# Side-chain replacements in a minibinder against Enhancer of rudimentary

The target was Enhancer of rudimentary from Mucorales.

Target sequence: MGNHTILLLQAHPGQSSRTYFDFPTESEAMDHIAGLYEVRLAKENPNAGQVQYRAEDLFRFIDTYKEFVALVFDPNALTYQPRDKDWIKDRLIAHFSGQQAEELPPVNQQPRYNSSHHQRRRRH

Starting binder sequence: KKKKKKKKKKKKRKKLIRILIKIAEKASKKKGKKEKLEAFLALFIEVWLKSDDDESVKELFKAFQALQIAIQ

Computed backbone of the complex, before any changes:
Amino acid sequence: MGNHTILLLQAHPGQSSRTYFDFPTESEAMDHIAGLYEVRLAKENPNAGQVQYRAEDLFRFIDTYKEFVALVFDPNALTYQPRDKDWIKDRLIAHFSGQQAEELPPVNQQPRYNSSHHQRRRRH
Amino acid sequence: KKKKKKKKKKKKRKKLIRILIKIAEKASKKKGKKEKLEAFLALFIEVWLKSDDDESVKELFKAFQALQIAIQ
């Protein structure tokens, strides 16, 4: 579901931080991008089980990169179209919304703690 | 001198475009539009990975778009 997508990523100035990822679909590329941020969150919060985040947090993470480009196959034009950070952010929103619609509630892919009346922060 | 620095930058850009033309010619040897495009994509990724001038990246993507059309 979706077109062949290559991610070209450069986290810092300099050749050594360049890498690429090849995905059969845009959806898999979007999953990978979210996964990159989730790995960073896990490292920053090693004792938290699952960490919730907002789309704006992921977007700020993307904005820290020097280059963050998707080459997306367009079957109508028979070309790979370079897509910038703004395009990618829009597709991530659509991807998360579609994931919500396709996945029925029994699977815990996005953490939802609906009851925490026993979890009180210590004030001392 | 500013003239020398601008001339060096222009020379680097010309070399990069020449490399991209060369990889497009190599990819055009494939039999079929999709095969040409996939070969060009793979070669372009190699060029991007090894480029040492961040300021030339915009020119790389512009040339990539133009050359994809030309090889078909």

Every structure and binding outcome here came from a computed prediction of the interface, not from measurement.

## Leu49Lys and Gln68Asp

With Leu49Lys and Gln68Asp, the variant came out far behind the starting design in the prediction. In the binder's second helix, Leu49 had rested against target Arg18 and Tyr20. In its third, Gln68 had lain against target Thr79 and Tyr80 and hydrogen-bonded to the Tyr80 backbone. Adding charges may have disrupted both patches, but the variant could not be placed reliably, so its contacts were unknown.

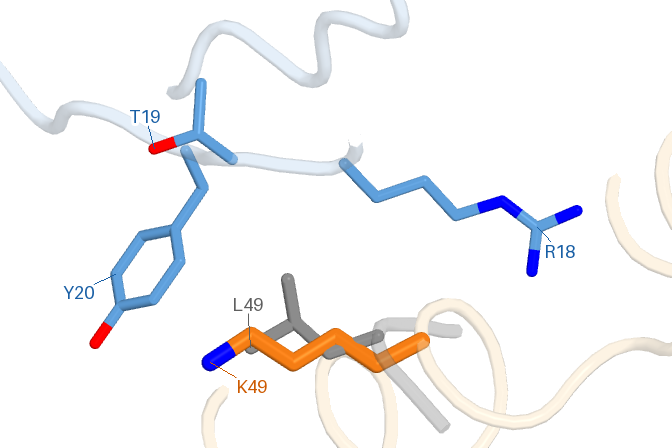
Leu49Lys is shown beside target Arg18, Thr19 and Tyr20, with the old side chain gray, the new one orange and target residues blue. Only one of the repeated predictions is pictured each time, with dashes for its possible hydrogen bonds; only those that persist from model to model count as bonds in the text.

## Lys33Met and Gln72Leu

The prediction put Lys33Met with Gln72Leu behind the starting design. Binder Lys33 had only grazed target Leu78, and methionine found no lasting contact. At the binder's end, Gln72 had hydrogen-bonded to the target Leu78 backbone, which a leucine side chain cannot do. Binder Leu37 also lost its packing against target Phe73 and Tyr80, so either loss could have contributed.

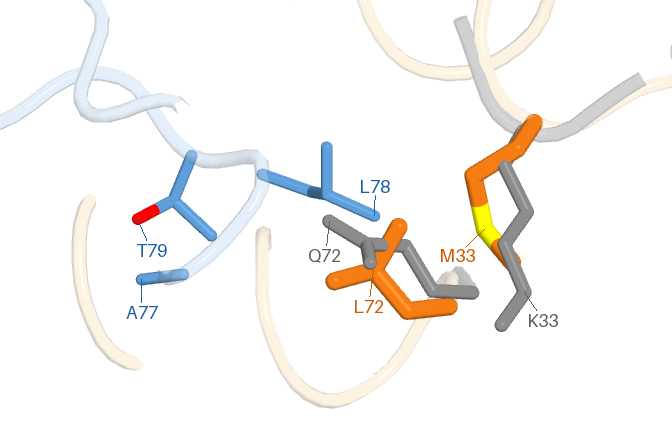
Gln72Leu and Lys33Met are shown with target Ala77, Leu78 and Thr79.

## Leu41Ala, Leu49Val and Val57Leu

Together, Leu41Ala, Leu49Val and Val57Leu came out behind the start in the prediction. Binder position 41 still met target Tyr80, and position 57 still met target Glu67. The shorter Val49, however, only brushed target Arg18 and Tyr20, where leucine had packed. Lost reach was a plausible cause, although it could not be separated from the other replacements.

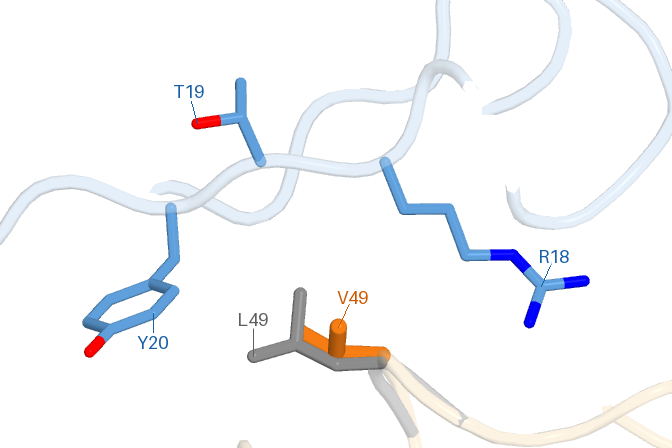
Leu49Val is shown with target Arg18, Thr19 and Tyr20.

## Asp52Asn, Phe64Met and Gln68His

The variant carrying Asp52Asn, Phe64Met and Gln68His fell far behind the start in the prediction. Binder Asp52, in a loop, had made little contact, but Phe64 had sat against target Leu71 and Tyr80, and Gln68 had bonded to that tyrosine's backbone. Changing both partners of Tyr80 may have been costly, though no dependable arrangement of the complex emerged to show how.

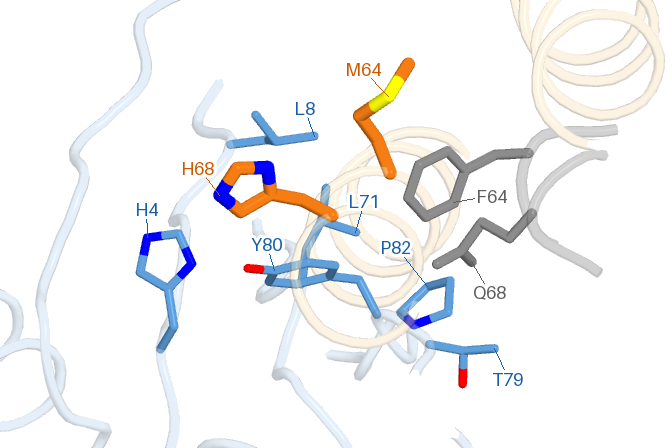
Gln68His and Phe64Met, laid onto the earlier design's pose, are shown with target residues including Leu71, Thr79, Tyr80 and Pro82.

## Leu49Phe and Phe64His

Leu49Phe and Phe64His left the design far behind the start in the prediction. Binder Phe49 covered target Arg18, Thr19 and Tyr20 and made a backbone hydrogen bond to Arg18. Binder His64 bonded to the target Tyr80 backbone and touched Pro82, but gave up phenylalanine's packing against Leu71 and Tyr80. A more polar ring may have suited that hydrophobic surface poorly, despite the new bonds.

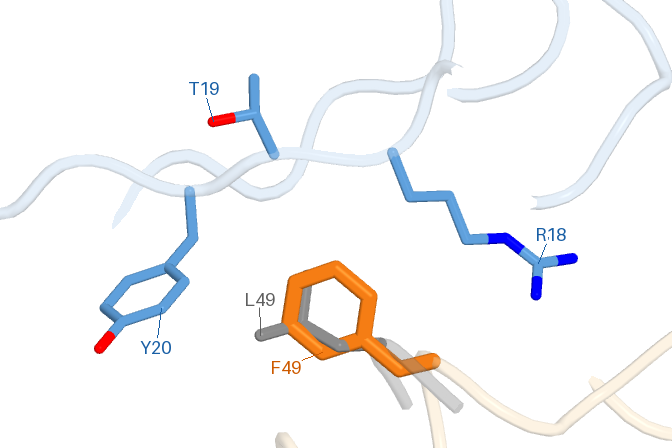
Leu49Phe is shown with target Arg18, Thr19 and Tyr20.

## Ile45Tyr and Phe64Leu

Pairing Ile45Tyr with Phe64Leu gave a variant that came out far behind the start in the prediction. Binder Ile45 had leaned on target Tyr20, and Phe64 on target Leu71 and Tyr80. Tyrosine may have been too bulky, or leucine too small, but the variant's placement was too uncertain to tell.

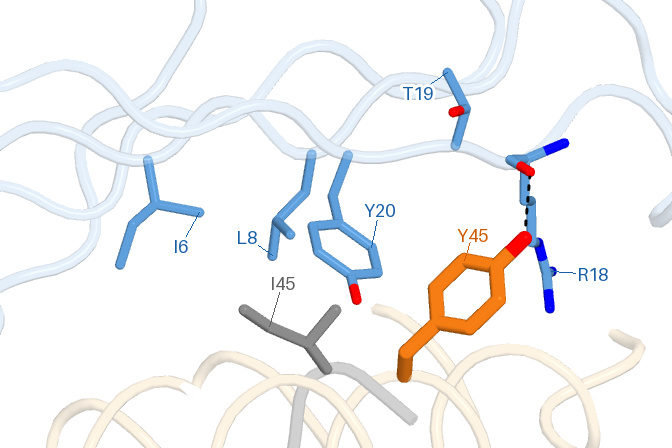
Ile45Tyr is shown with target Ile6, Leu8, Arg18, Thr19 and Tyr20.

## Asp53Tyr and Val57Leu

With Asp53Tyr and Val57Leu, the variant came out ahead of the start in the prediction. Binder loop position 53, previously without a stable partner, gained a backbone hydrogen bond to target Arg18. In the third helix, Leu57 kept valine's contact with target Glu67, added a backbone hydrogen bond to it and reached target Leu8.

Leucine's extra length may have helped, but Val57Leu had also appeared in a variant that fell behind, so neither replacement could take sole credit. Both were carried forward in the best design so far.

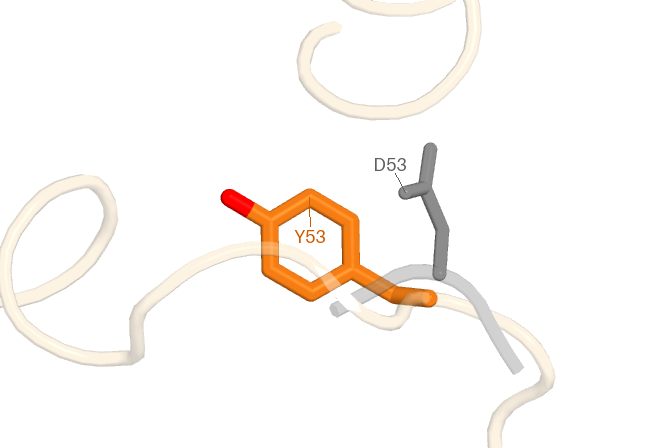
Asp53Tyr is shown with no target residue near enough to be drawn.

## Lys34Leu and Leu37Val

Lys34Leu and Leu37Val, both in the second helix, came out far behind the best design so far in the prediction. Binder Leu34 gained a contact with target Phe73, while position 37 switched from target Leu78 to Tyr80. Farther away, binder Trp48 lost target Leu9. Valine is shorter than leucine and less favorable in helices, which may have outweighed the new packing.

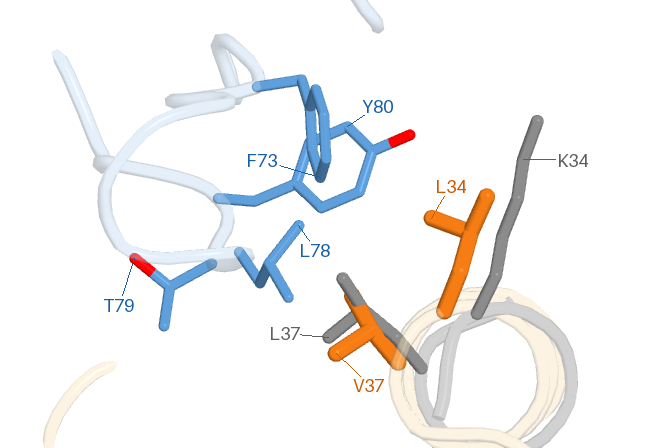
Leu37Val and Lys34Leu are shown with target Phe73, Leu78, Thr79 and Tyr80.

## Asp54Leu and Gln72Tyr

The prediction placed Asp54Leu with Gln72Tyr far behind the best design so far. Binder Asp54 had formed salt bridges with target Arg18 and Lys66, touched Pro13, and hydrogen-bonded to Gln10, Gly14 and Lys66. The uncharged leucine made only a backbone bond to Arg18. Binder Tyr72 preserved the bond to the target Leu78 backbone and added one to Ala77, so the loop replacement seemed the likelier cause.

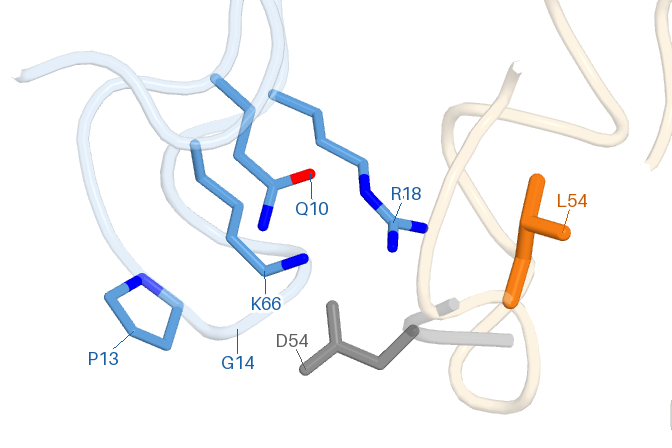
Asp54Leu is shown with target Gln10, Pro13, Gly14, Arg18 and Lys66.

## Glu55Arg and Gln72Lys

After Glu55Arg and Gln72Lys, the variant came out far behind the best design so far in the prediction. Binder Glu55 had skimmed target Lys66 and Glu67, whereas arginine held no contact. Binder position 72 shifted its bond from the backbone of target Leu78 to that of Ala77. Binder Asp54 also lost its salt bridge and backbone bond to target Lys66, suggesting that extra positive charge unsettled the loop near that lysine.

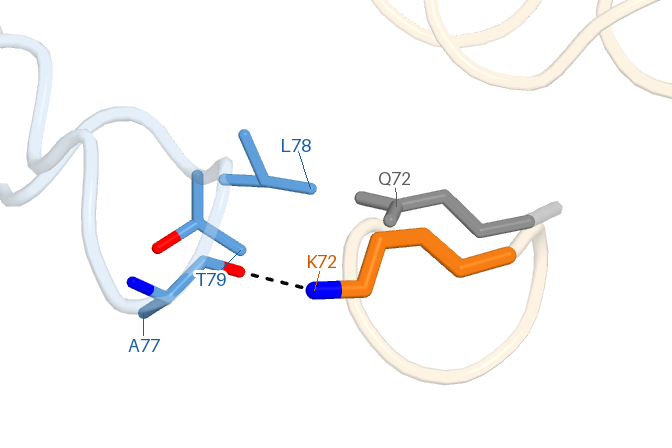
Gln72Lys is shown with target Ala77, Leu78 and Thr79.

## Leu57Ala, Gln68Asn and Gln72Met

Combining Leu57Ala, Gln68Asn and Gln72Met put the variant far behind the best design so far in the prediction. Binder Ala57 stayed on target Glu67 but no longer reached Leu8. Binder Asn68 and Met72 both disengaged, giving up the bonds to the target backbone at Tyr80 and Leu78. Asparagine was probably too short, and methionine lacks glutamine's amide, but each one's share of the outcome was unknown.

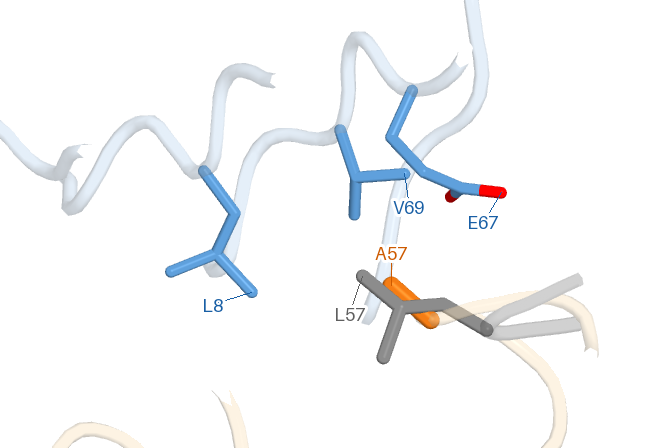
Leu57Ala is shown with target Leu8, Glu67 and Val69.

## Phe44Met and Asp54Thr

In the prediction, Phe44Met with Asp54Thr finished far behind the best design so far. Binder position 44 made only glancing contact before and after. Binder Thr54 merely brushed target Arg18 and Lys66, without aspartate's salt bridges or hydrogen bonds. As with Asp54Leu, this suggested that a neutral side chain was a poorer partner for those positively charged residues.

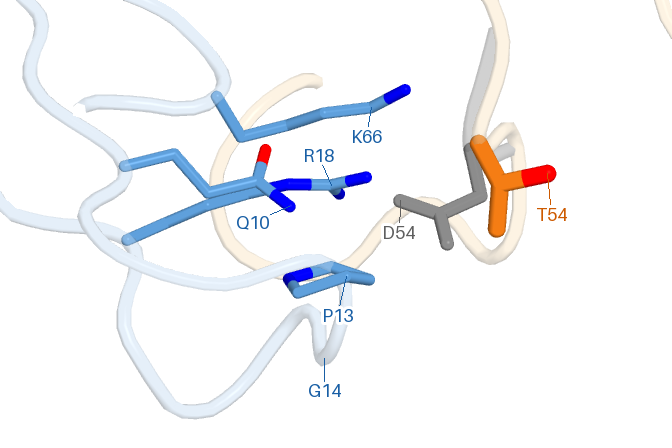
Asp54Thr is shown with target Gln10, Pro13, Gly14, Arg18 and Lys66.

## Lys34Leu, Leu41Ile and Lys50Ala

Together, Lys34Leu, Leu41Ile and Lys50Ala came out ahead of the best design so far in the prediction. Binder Leu34 offered a hydrophobic partner to target Phe73, where lysine had made no lasting contact. Binder Ile41 kept target Tyr80 but left Ile6, which binder Ile45 picked up. Binder Ala50, like the lysine before it, hardly met target Gln15.

Binder Asp54 lost target Gln10, Pro13 and Gly14, so those contacts appeared dispensable here. Added hydrophobic packing may have explained the gain, though no replacement was isolated. All three were carried forward alongside Tyr53 and Leu57.

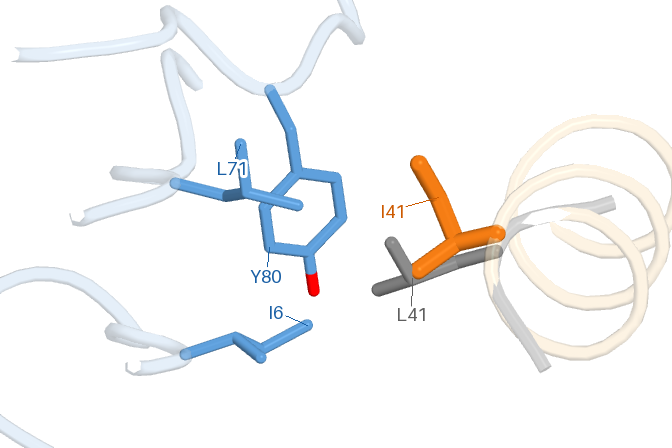
Leu41Ile is shown with target Ile6, Leu71 and Tyr80.

## Phe44Met, Leu57Ile and Gln68Val

The variant with Phe44Met, Leu57Ile and Gln68Val came out far behind the updated best design so far in the prediction. Binder position 44 remained marginal. Binder Ile57 retained target Leu8, Glu67 and Val69 but lost the backbone bond to Glu67. Binder Val68, short and nonpolar, let go of target Thr79 and Tyr80. Either missing hydrogen bond could have mattered, as could the lost packing.

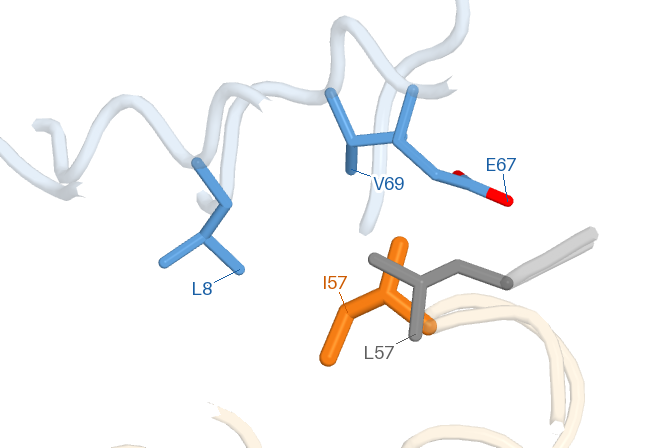
Leu57Ile is shown with target Leu8, Glu67 and Val69.

## Leu37Met, Ile41Val and Glu46Asp

Leu37Met, Ile41Val and Glu46Asp landed behind the best design so far in the prediction. Binder Met37 kept target Leu78, Thr79 and Tyr80 but lost Phe73. Binder Val41 still met target Tyr80, and position 46 stayed out of contact. Binder Leu57 also lost target Leu8 and its bond to Glu67, so these conservative replacements may have shifted the fit more widely.

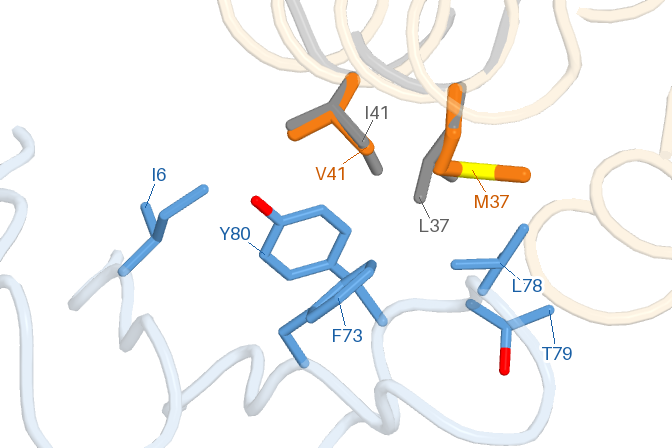
Leu37Met and Ile41Val are shown with target Ile6, Phe73, Leu78, Thr79 and Tyr80.

## Leu49Gln, Ser51Asp and Gln68Ser

The prediction placed Leu49Gln, Ser51Asp and Gln68Ser behind the best design so far. Binder Gln49 kept target Tyr20 but traded packing against Arg18 and Thr19 for a backbone bond to Arg18. Binder position 51 kept its own backbone bond to that arginine. The small binder Ser68 only grazed target Thr79 and missed Tyr80. Thinner packing at both patches was a plausible explanation.

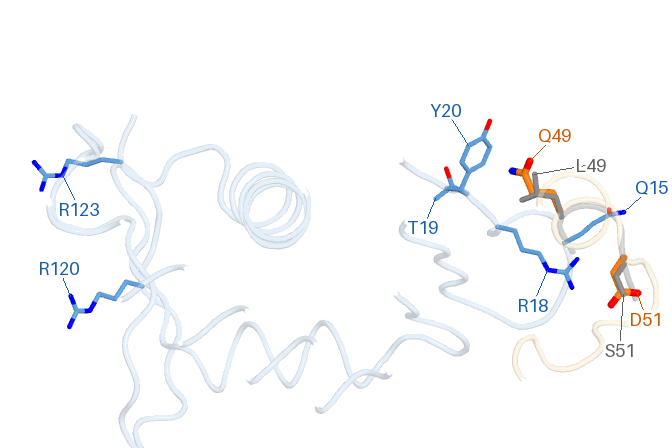
Leu49Gln and Ser51Asp are shown with target residues including Gln15, Arg18, Thr19 and Tyr20.

## Arg13Met, Leu37Val and Ile71Val

With Arg13Met, Leu37Val and Ile71Val, the variant came out far behind the best design so far in the prediction. Binder positions 13 and 71 had no persistent target contact in either form. Binder Leu37 had spanned target Phe73, Leu78, Thr79 and Tyr80, while valine reached only Tyr80. Both variants containing Val37 thus pointed toward a need for length there, although effects on the binder's own fold remained possible.

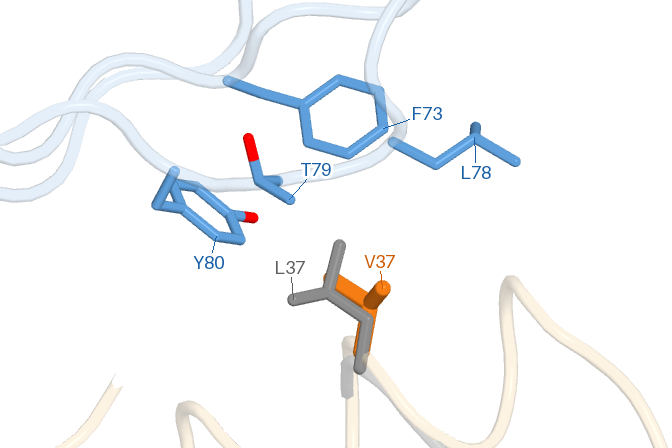
Leu37Val is shown with target Phe73, Leu78, Thr79 and Tyr80.

## Leu57Tyr, Lys58Leu and Gln68Gly

Leu57Tyr, Lys58Leu and Gln68Gly left the variant far behind the best design so far in the prediction. Binder Tyr57 kept the backbone bond to target Glu67 but lost leucine's packing. Binder Leu58 touched target Val69, Pro82 and Asp84, at the cost of lysine's salt bridge to Asp84. Binder Gly68 had no side chain to offer target Thr79 and Tyr80, and may also have loosened the helix. Any of these could have contributed.

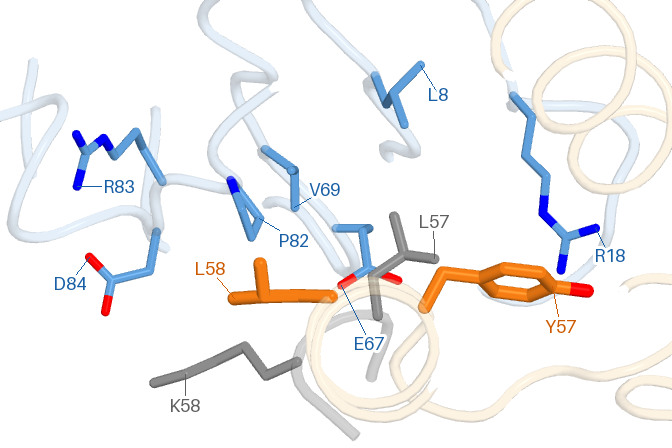
Lys58Leu and Leu57Tyr are shown with target residues including Leu8, Glu67, Val69, Pro82 and Asp84.

## The final design and what the target wants

The best design overall carried Lys34Leu, Leu41Ile, Lys50Ala, Asp53Tyr and Val57Leu. It came out far ahead of the start in the prediction, with a confidently modelled interface.

Final binder sequence: KKKKKKKKKKKKRKKLIRILIKIAEKASKKKGKLEKLEAFIALFIEVWLASDYDESLKELFKAFQALQIAIQ

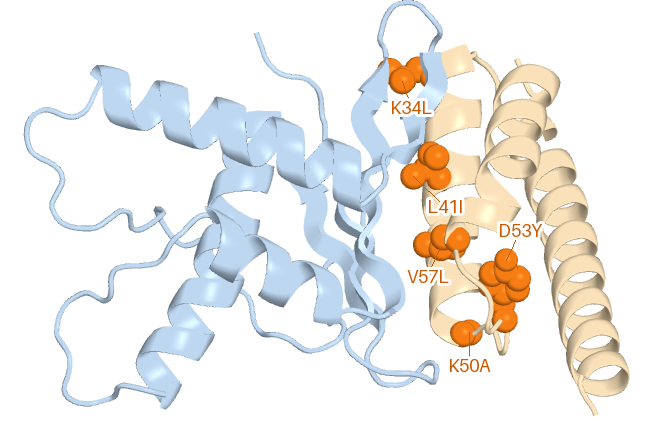
The whole final complex is shown with the target pale blue, the binder pale orange and side chains that differ from the start as orange spheres.

The predictions favored hydrophobic faces on the binder's second and third helices, laid against the target's strands. Binder Leu34, Leu37 and Ile41 covered the patch around target Phe73 and Tyr80, while binder Ile45 and Leu49 met target Tyr20. The large ring of binder Trp48, never replaced, spanned target Leu8, Leu9, Gln10, Arg18 and Glu67. Binder Leu57 reached target Leu8 and Val69, and the aromatic Phe61 and Phe64 together covered target Val69, Leu71, Tyr80 and Pro82.

Around this core, the favored design had glutamines at binder positions 68 and 72 bonding to the target backbone, and Lys58 pairing with target Asp84. Its loop made backbone bonds from Ser51 and Tyr53 to target Arg18, and from the acidic Asp54 to target Lys66.

The predictions disfavored variants with valine at binder position 37, shorter or polar residues at 49, a neutral residue at 54, arginine at 55, or alanine, isoleucine or tyrosine at 57. Every variant that replaced binder Phe64, Gln68 or Gln72 also fell behind. Because replacements always came in groups, these preferences remained inferences about predicted binding.